# Mutating an antibody against a lipoyl-binding domain protein

The target was a lipoyl-binding domain-containing protein from Bdellovibrionota, possibly a single domain of the full protein. The antibody's site was mostly strands and loops, with an acidic surface facing the heavy chain (HC), and the N-terminus and several basic residues facing the light chain (LC).

Target sequence: MAAEGAPKSGEYQDGKLWFQRRSSVVTIGLTDMAIEEIGSVQKIDFPDEGEDFGKGEVVLTIDGSNGSIEVTTPAAGLVQSINEKLTEEPDTVTEDPLEEGWLIKLEIEDPSDLKEYA

Starting antibody Fv: VH: QVQLVQSGAEVKKPGASVKVSCKASGYRFGRFSIHWVRQAPGQGLEWMGRIKPDSGEAKYAPRLQDRVTMTRDTSTSTVYMELSSLRSEDTAVYYCARALGDSSFHYWGQGTTVTVSS VL: DVVMTQSPLSLPVTLGQPASISCKSSQSLVDDDGENLLHWFQQRPGQSPRRLIYKVSDQSSGVPDRFSGSGSGTDFTLKISRVEAEDVGVYYCMQTLQYPFTFGQGTRLEIK

Predicted structure:
Amino acid sequence: MAAEGAPKSGEYQDGKLWFQRRSSVVTIGLTDMAIEEIGSVQKIDFPDEGEDFGKGEVVLTIDGSNGSIEVTTPAAGLVQSINEKLTEEPDTVTEDPLEEGWLIKLEIEDPSDLKEYA
Amino acid sequence: QVQLVQSGAEVKKPGASVKVSCKASGYRFGRFSIHWVRQAPGQGLEWMGRIKPDSGEAKYAPRLQDRVTMTRDTSTSTVYMELSSLRSEDTAVYYCARALGDSSFHYWGQGTTVTVSS
Amino acid sequence: DVVMTQSPLSLPVTLGQPASISCKSSQSLVDDDGENLLHWFQQRPGQSPRRLIYKVSDQSSGVPDRFSGSGSGTDFTLKISRVEAEDVGVYYCMQTLQYPFTFGQGTRLEIK
């Protein structure tokens, strides 16, 4: 897609979520701010791969020891993959939130929709 | 199951306008762009433009932008392509298609034949 | 505009034999992450186009394994390992790197 000027990364949802983009695929995870807010991760309600979501819709919920967070999408798209490691090792979210603790990958329709997060 | 169903064939005189509809089903309308592609008899495919159904924002091929208008009706999950000041060279089959990120144009409508003759 | 040039434009093939279609772009189709935004479509007689291959080599769901794509930059190839009667139609490459999206002229495949 014509993605001139679309950022490769950013934060959204009040600085609680990060994204990293490669072409039309966006990886999403929690920032350290979100981890501090929810504490230890206890449950992650993942979407199905192939499920579609609009911009700003809740795609999954994470329940932590200190609270929950609803993870929203930064753009409309389809769930390309979920981080299946987290079904067995959910502590990875808190131990390595910016890399191995990624949550989902979305294939988004239009990378230019991310320009607001530049 | 994603479907794009288009309006029926049209016969027009030069100088008239035509408005072709494309009704979407099987997914939440407004999440993805709808593109229009036409094919003159015995010829190849020409991209005409696209519309984002959620916002109504459209982008047109420069060659056609003075004559094409794309709109939508969210209540009926329908997008429209209107081409004005018709000429005989606008005789073509007009297709709508849904784009998905980098993978592009997976779902197509059945096509609408528009014939412009004096 | 990015010009897409296909060859051959007409491709008669004996049943069961391989077929190869070339698509060349007037500029690189590589995006800033290294992905080639080149796709292949089949249009059978009287039908809408059907996506076969996207991003050079990824098969769409339901597309037989005998279809494969390769290439990078400006040179791309669609191959059919063994042509079957149902493969008759016109094949198009398309780029989505930049607006306006553009297609090749089409390659008409027919059985000899």
């Amino acid at each position: 897609m014509a993605a001139e000027g679309a950022p490769k990364s950013g934060e959204y949802q009040d600085g609680k979520l990060w994204f990293q983009r490669r072409s039309s695929v966006v990886t999403i995870g929690l920032t350290d701010m979100a981890i501090e807010e929810i504490g230890s991760v206890q449950k992650i309600d993942f979407p199905d791969e192939g499920e579609d979501f609009g911009k700003g819709e809740v795609v999954l919920t994470i329940d932590g020891s200190n609270g929950s967070i609803e993870v929203t999408t930064p753009a409309a798209g389809l769930v390309q993959s979920i981080n299946e490691k987290l079904t067995e090792e959910p502590d990875t979210v808190t131990e390595d939130p910016l890399e191995e603790g990624w949550l989902i990958k979305l294939e988004i329709e239009d990378p230019s929709d991310l320009k607001e997060y530049a | 199951q994603v479907q794009l169903v288009q309006s029926g064939a049209e016969v027009k005189k030069p100088g008239a306008s035509v408005k072709v509809s494309c009704k979407a089903s099987g997914y939440r309308f407004g999440r993805f762009s709808i593109h229009w592609v036409r094919q003159a008899p015995g010829q190849g495919l020409e991209w005409m433009g696209r519309i984002k159904p959620d916002s109504g924002e459209a982008k047109y091929a420069p060659r056609l932008q003075d004559r094409v208008t794309m709109t939508r009706d969210t209540s009926t999950s329908t997008v429209y392509m209107e081409l004005s000041s018709l000429r005989s060279e606008d005789t073509a089959v007009y297709y709508c298609a849904r784009a998905l990120g980098d993978s592009s144009f997976h779902y197509w409508g059945q096509g609408t034949t528009v014939t412009v003759s004096s | 505009d990015v010009v897409m040039t296909q060859s051959p434009l007409s491709l008669p093939v004996t049943l069961g034999q391989p077929a190869s279609i070339s698509c060349k772009s007037s500029q690189s189709l590589v995006d800033d992450d290294g992905e080639n935004l080149l796709h292949w479509f089949q249009q059978r007689p009287g039908q809408s186009p059907r996506r076969l291959i996207y991003k050079v080599s990824d098969q769409s769901s339901g597309v037989p394994d005998r279809f494969s794509g390769s290439g990078s930059g400006t040179d791309f190839t669609l191959k059919i390992s063994r042509v079957e009667a149902e493969d008759v139609g016109v094949y198009y490459c398309m780029q989505t790197l930049q607006y306006p999206f553009t297609f090749g002229q089409g390659t008409r495949l027919e059985i000899k």

Nothing here was measured in a lab: the structures and every change in binding came from a model. Numbering is sequential along each chain and follows no antibody scheme. Antibody residues carry HC or LC, and all others belong to the target.

## The edge of CDR-H1

The first mutant had threonine in place of HC Arg28, and predicted affinity increased. The arginine had formed a salt bridge with the target's Glu57, whereas the short threonine made no lasting contact, so the contacts did not explain the gain. This became the best design so far.

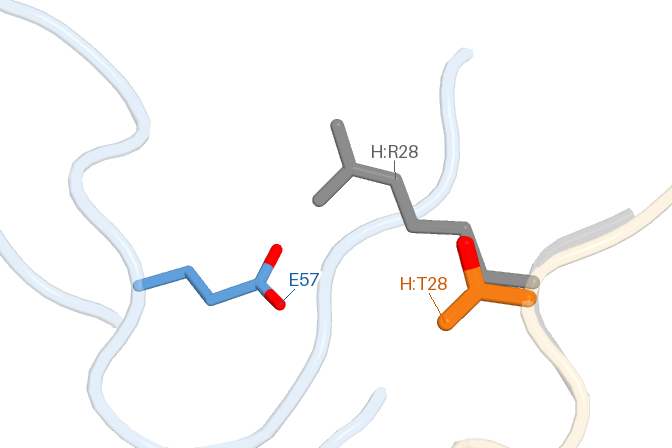
Threonine in place of HC Arg28 near Glu57, with the old side chain gray, the new one orange and target residues blue. These views use one predicted model apiece and draw its polar contacts as dashes; a bond that most other predictions lack is treated as absent in the text.

## CDR-H3 and CDR-L3

With valine in place of HC Leu100 and leucine in place of LC Tyr99, predicted affinity was essentially unchanged. Valine kept leucine's packing against Leu78 and added Glu107, while LC Leu99 settled against Met1, where tyrosine had held no stable contact. Salt bridges to Asp110, Asp113 and Lys8 disappeared elsewhere, perhaps offsetting the new packing. Neither mutation was kept.

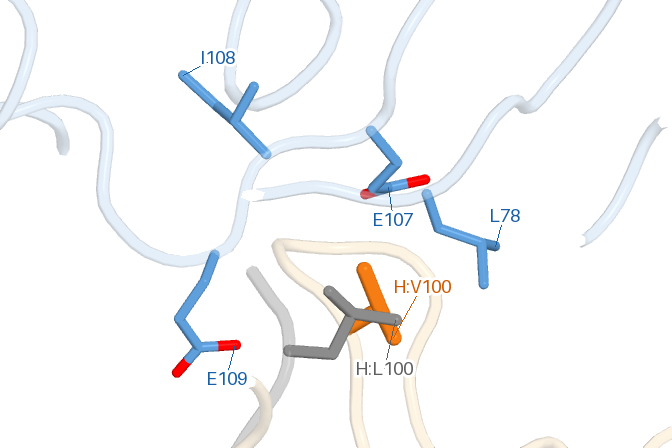
Valine in place of HC Leu100, beside Leu78, Glu107, Ile108 and Glu109.

## CDR-L1 and CDR-H1

Leucine in place of LC Asp31, with tyrosine in place of LC Glu35, made the antibody far less likely to bind, by the model. The aspartate had hydrogen-bonded to Ser23, and the glutamate had rested against the same serine. The mutant could not be placed reliably on the target. Acidic side chains may suit this polar patch beside Arg22 better than uncharged, more hydrophobic ones.

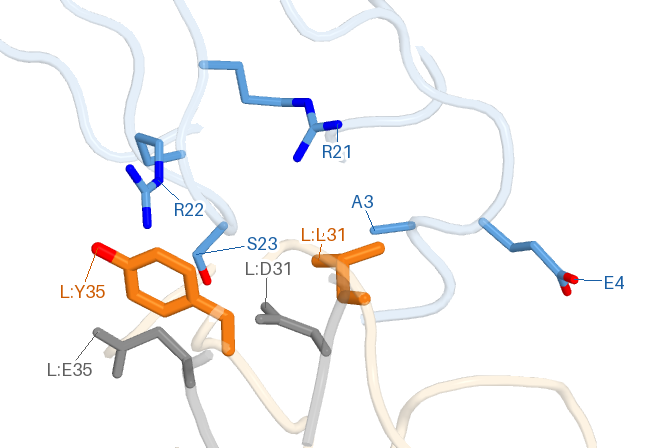
Leucine in place of LC Asp31 and tyrosine in place of LC Glu35, near Arg21, Arg22 and Ser23.

Next came methionine in place of HC Phe32 and serine in place of LC Asp31, and predicted affinity decreased sharply. The phenylalanine had lain against Asp52, but no trustworthy complex emerged to show what the replacements did. Both mutants lacking LC Asp31 fared badly, suggesting that its charge or its bond to Ser23 mattered, though it was never changed alone.

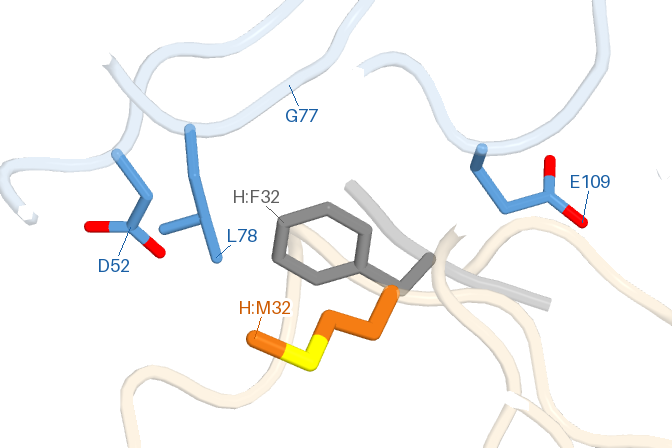
Methionine in place of HC Phe32, among Asp52, Gly77, Leu78 and Glu109.

## The heavy chain around Asp52 and Glu107

A mutant with valine in place of both HC Arg31 and HC Asp102 was more likely to bind, by the model. The arginine had stretched across Asp52, Phe53 and Gly54, forming salt bridges with Asp52 and Glu57. Valine kept only the packing against Asp52 and Phe53.

HC Asp102 had merely grazed Ser24 and Glu107, whereas HC Val102 sat against Glu107 and made a backbone hydrogen bond to it. Removing a negative charge beside that glutamate may have let the loop settle, although the two mutations were not separated here. Across the interface, LC Asp32 switched its salt bridge from Lys8 to Arg21. Both valines joined the best design so far.

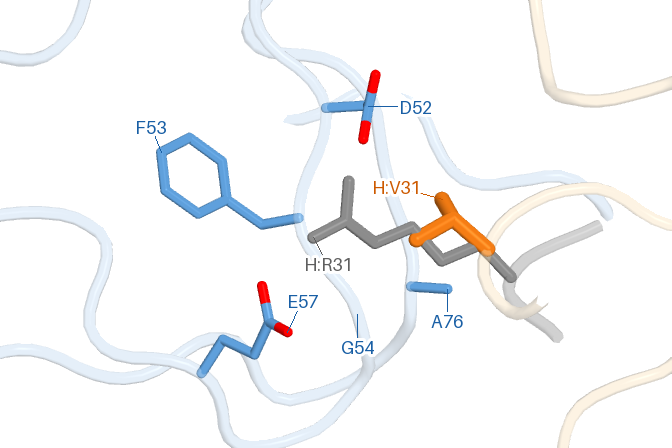
Valine in place of HC Arg31, near Asp52, Phe53, Gly54 and Glu57.

Putting arginine in place of both HC Thr28 and HC Val31 greatly decreased predicted affinity. Both arginines paired with Glu57, but the valine's packing against Asp52 was lost, as was a hydrogen bond the threonine had by then made to it. HC Val102 also lost its backbone bond to Glu107. The long side chains may have reached Glu57 at the expense of a closer fit.

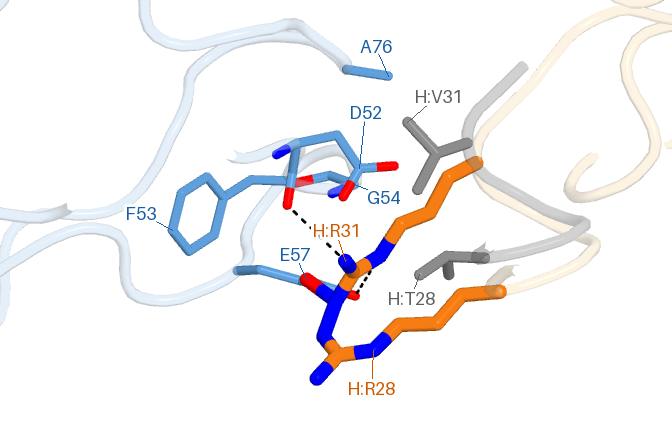
Arginine in place of HC Thr28 and HC Val31, near Asp52, Phe53 and Glu57.

With tryptophan in place of HC Ser103, the antibody was much less likely to bind, by the model. The serine had only brushed Leu78, and the mutant had no convincing bound position. There was probably too little room for so large a ring.

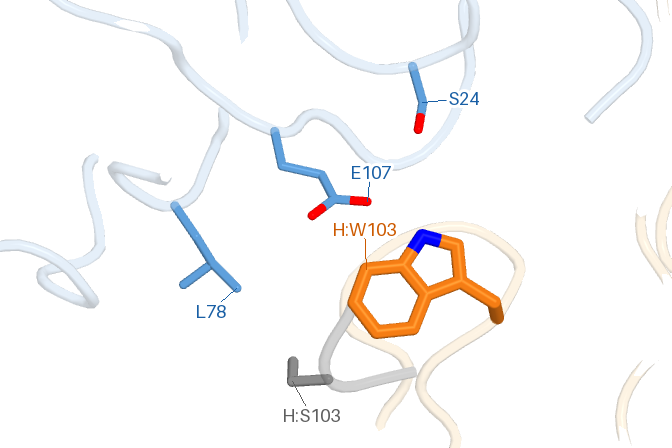
Tryptophan in place of HC Ser103, overlaid on the earlier design's pose near Ser24, Leu78 and Glu107.

## Polar contacts and the target's N-terminus

Serine in place of HC Thr28 and leucine in place of LC Asp32 brought a large decrease in predicted affinity. The threonine had hydrogen-bonded to Asp52, while the aspartate had touched Ala3 and Lys8 and paired with Arg21. The new contacts were too uncertain to read. Serine retains a hydroxyl and leucine cannot form a salt bridge, making the light-chain mutation the likelier, but unproven, cause.

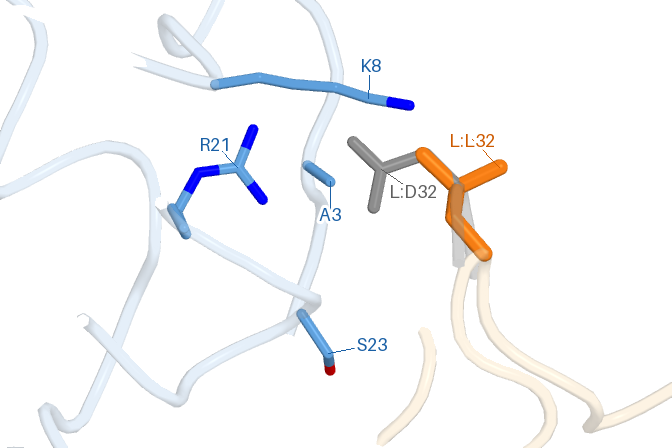
Leucine in place of LC Asp32, near Ala3, Lys8, Arg21 and Ser23.

The mutant carrying arginine in place of HC Ser33 and leucine in place of LC Tyr99 was far less likely to bind, by the model. Serine's hydrogen bond to Glu109 gave way to salt bridges with Glu109 and Asp113, and leucine lost the contact tyrosine had by then made with Met1. Arginine's charge matched the surface, so its bulk or the lost Met1 contact may have outweighed the attraction.

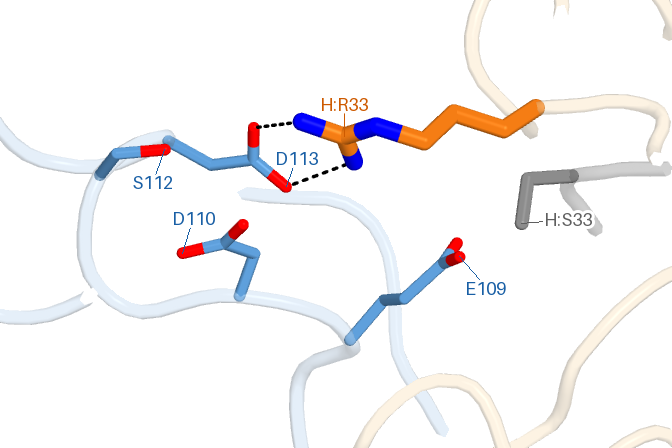
Arginine in place of HC Ser33, beside Glu109, Asp110, Ser112 and Asp113.

With isoleucine in place of HC Ser103 and leucine in place of LC Thr96, predicted affinity decreased steeply. Isoleucine leaned on Glu107, where serine had only skimmed Leu78, and leucine preserved threonine's backbone hydrogen bond with Met1. However, other light-chain contacts with Arg21, Ala2 and Met1 vanished, suggesting that the larger side chains shifted the antibody's seating.

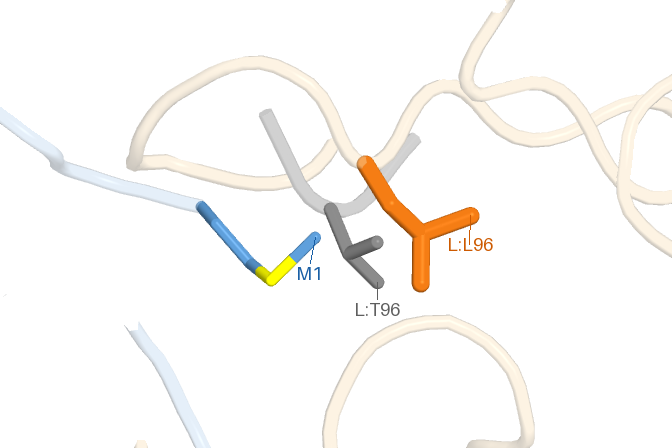
Leucine in place of LC Thr96, next to Met1.

Aspartate in place of LC Glu35, together with valine in place of LC Thr96, left the antibody much less likely to bind, by the model. The glutamate had paired with Arg22 and touched Ser23, and the threonine's backbone had bonded to Met1. No dependable arrangement was found for the mutant. Although both swaps were conservative, a shorter reach or a missing hydroxyl could have mattered.

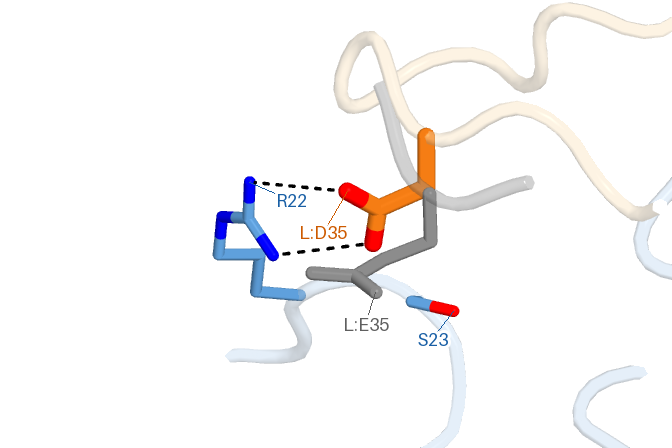
Aspartate in place of LC Glu35, near Arg22 and Ser23.

## Along CDR-H3

Glutamine in place of HC Gly101 decreased predicted affinity. Glycine had sat lightly against Glu107, Ile108 and Glu109. Glutamine packed against Ser24 and Glu107, but HC Leu100 lost Gly77, and contact with Met1 passed from LC Thr96 and LC Tyr99 to LC Gln98. Making room for a side chain apparently disturbed the wider fit. The best design so far still carried only the threonine and two valine mutations.

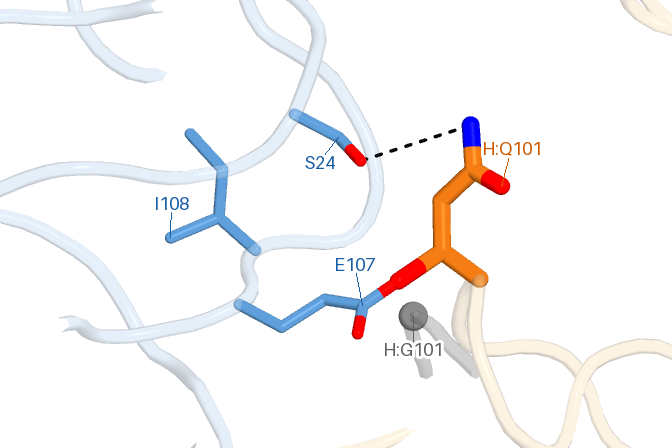
Glutamine in place of HC Gly101, beside Ser24, Glu107 and Ile108.

With isoleucine in place of HC Phe105 and aspartate in place of HC His106, predicted affinity increased. Neither position held a stable target contact before or after, so the effect was probably indirect, perhaps through the loop's shape. HC Val102 gained a backbone hydrogen bond to Ser24, HC Leu100 traded Gly77 for Glu107, and HC Ser33 packed against Glu109, while light-chain bonds to Arg21 and Ala2 were lost. The pair was carried forward, with each mutation's share unknown.

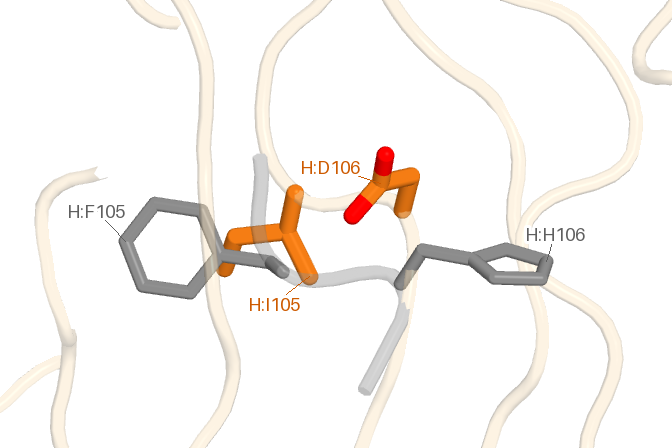
Isoleucine in place of HC Phe105 and aspartate in place of HC His106, with no target residue close enough to draw.

## The CDR-H1 patch beside Phe53

Isoleucine in place of HC Val31 and leucine in place of LC Tyr99 gave a mutant that was less likely to bind, by the model. Valine had nestled against Asp52, Ala76 and Gly77, and isoleucine exchanged Ala76 for Phe53. Leucine reached Met1, whereas tyrosine had just grazed Ala2. HC Lys52 lost its salt bridge with Asp113, a cost the new packing may not have covered.

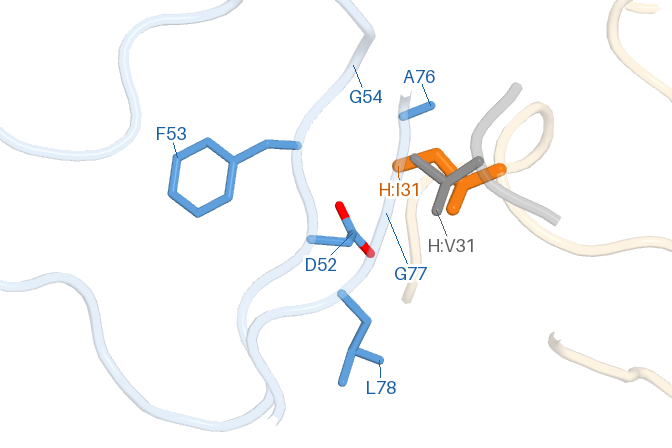
Isoleucine in place of HC Val31, among Asp52, Phe53, Ala76 and Gly77.

With phenylalanine in place of HC Val31 and aspartate in place of HC Val102, predicted affinity decreased greatly. The ring added Phe53 and Gly54 but gave up Gly77. Aspartate kept the backbone bonds to Ser24 and Glu107 and bonded further to Ser24, while HC Leu100 lost Ile108. Crowding by the ring, or a negative charge beside Glu107, could explain why the extra bonds were not enough.

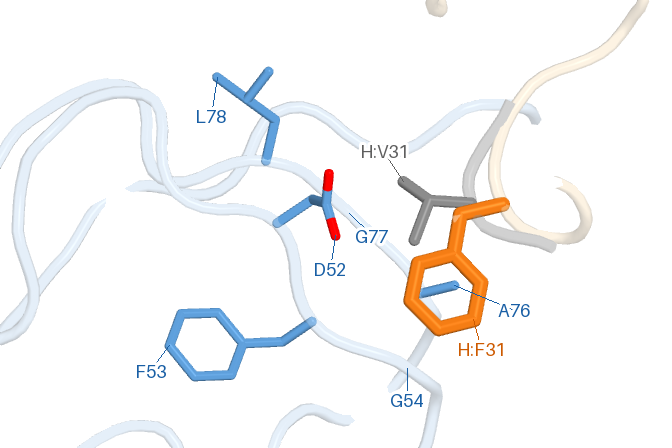
Phenylalanine in place of HC Val31, near Asp52, Phe53, Gly54 and Ala76.

## The whole interface

The best design overall carried HC Thr28, HC Val31, HC Val102, HC Ile105 and HC Asp106, with the light chain unchanged. Its predicted affinity was far higher than the starting antibody's, and its interface was modelled with confidence.

Final sequence: VH: QVQLVQSGAEVKKPGASVKVSCKASGYTFGVFSIHWVRQAPGQGLEWMGRIKPDSGEAKYAPRLQDRVTMTRDTSTSTVYMELSSLRSEDTAVYYCARALGVSSIDYWGQGTTVTVSS VL: DVVMTQSPLSLPVTLGQPASISCKSSQSLVDDDGENLLHWFQQRPGQSPRRLIYKVSDQSSGVPDRFSGSGSGTDFTLKISRVEAEDVGVYYCMQTLQYPFTFGQGTRLEIK

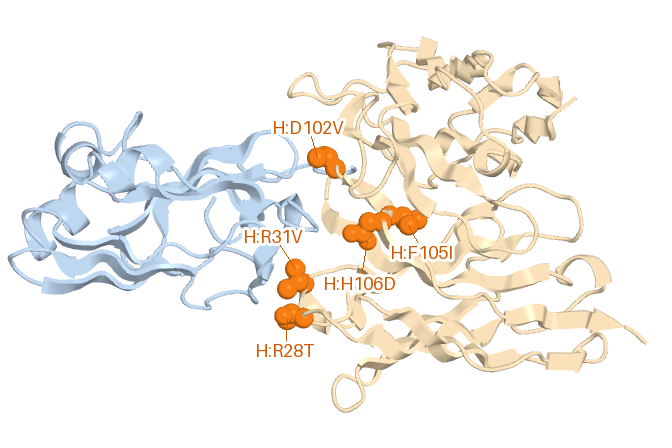
The final complex, with the target pale blue, the antibody pale orange and side chains that differ from the start as orange spheres.

## What this target wants from a binder

The predictions favored compact, uncharged side chains around Asp52: HC Thr28 for a hydrogen bond and HC Val31 for packing, alongside the ring of HC Phe32. Designs with arginine at HC positions 28, 31 or 33 fared worse despite their salt bridges. Positive charge found its place in CDR-H2, where HC Arg50 paired with Asp110 and HC Lys52 with Asp110 and Asp113, though neither was mutated.

In CDR-H3, they favored hydrophobic HC Leu100 against Leu78 and Ile108, followed by small, uncharged HC Gly101, HC Val102 and HC Ser103, whose backbones bonded to Glu109, Ser24 and Glu107. HC Ile105 and HC Asp106 helped as a pair, apparently from behind the interface.

On the light chain, they favored an intact acidic CDR-L1, with LC Asp31, LC Asp32 and LC Asp33 engaging Lys8, Arg22 and Ser23, while the CDR-L3 backbone held Met1. Most mutations came in pairs, so individual blame remained uncertain, but the predictions argued against removing CDR-L1's acids, adding bulk at HC positions 31, 101 or 103, or placing a negative charge beside Glu107.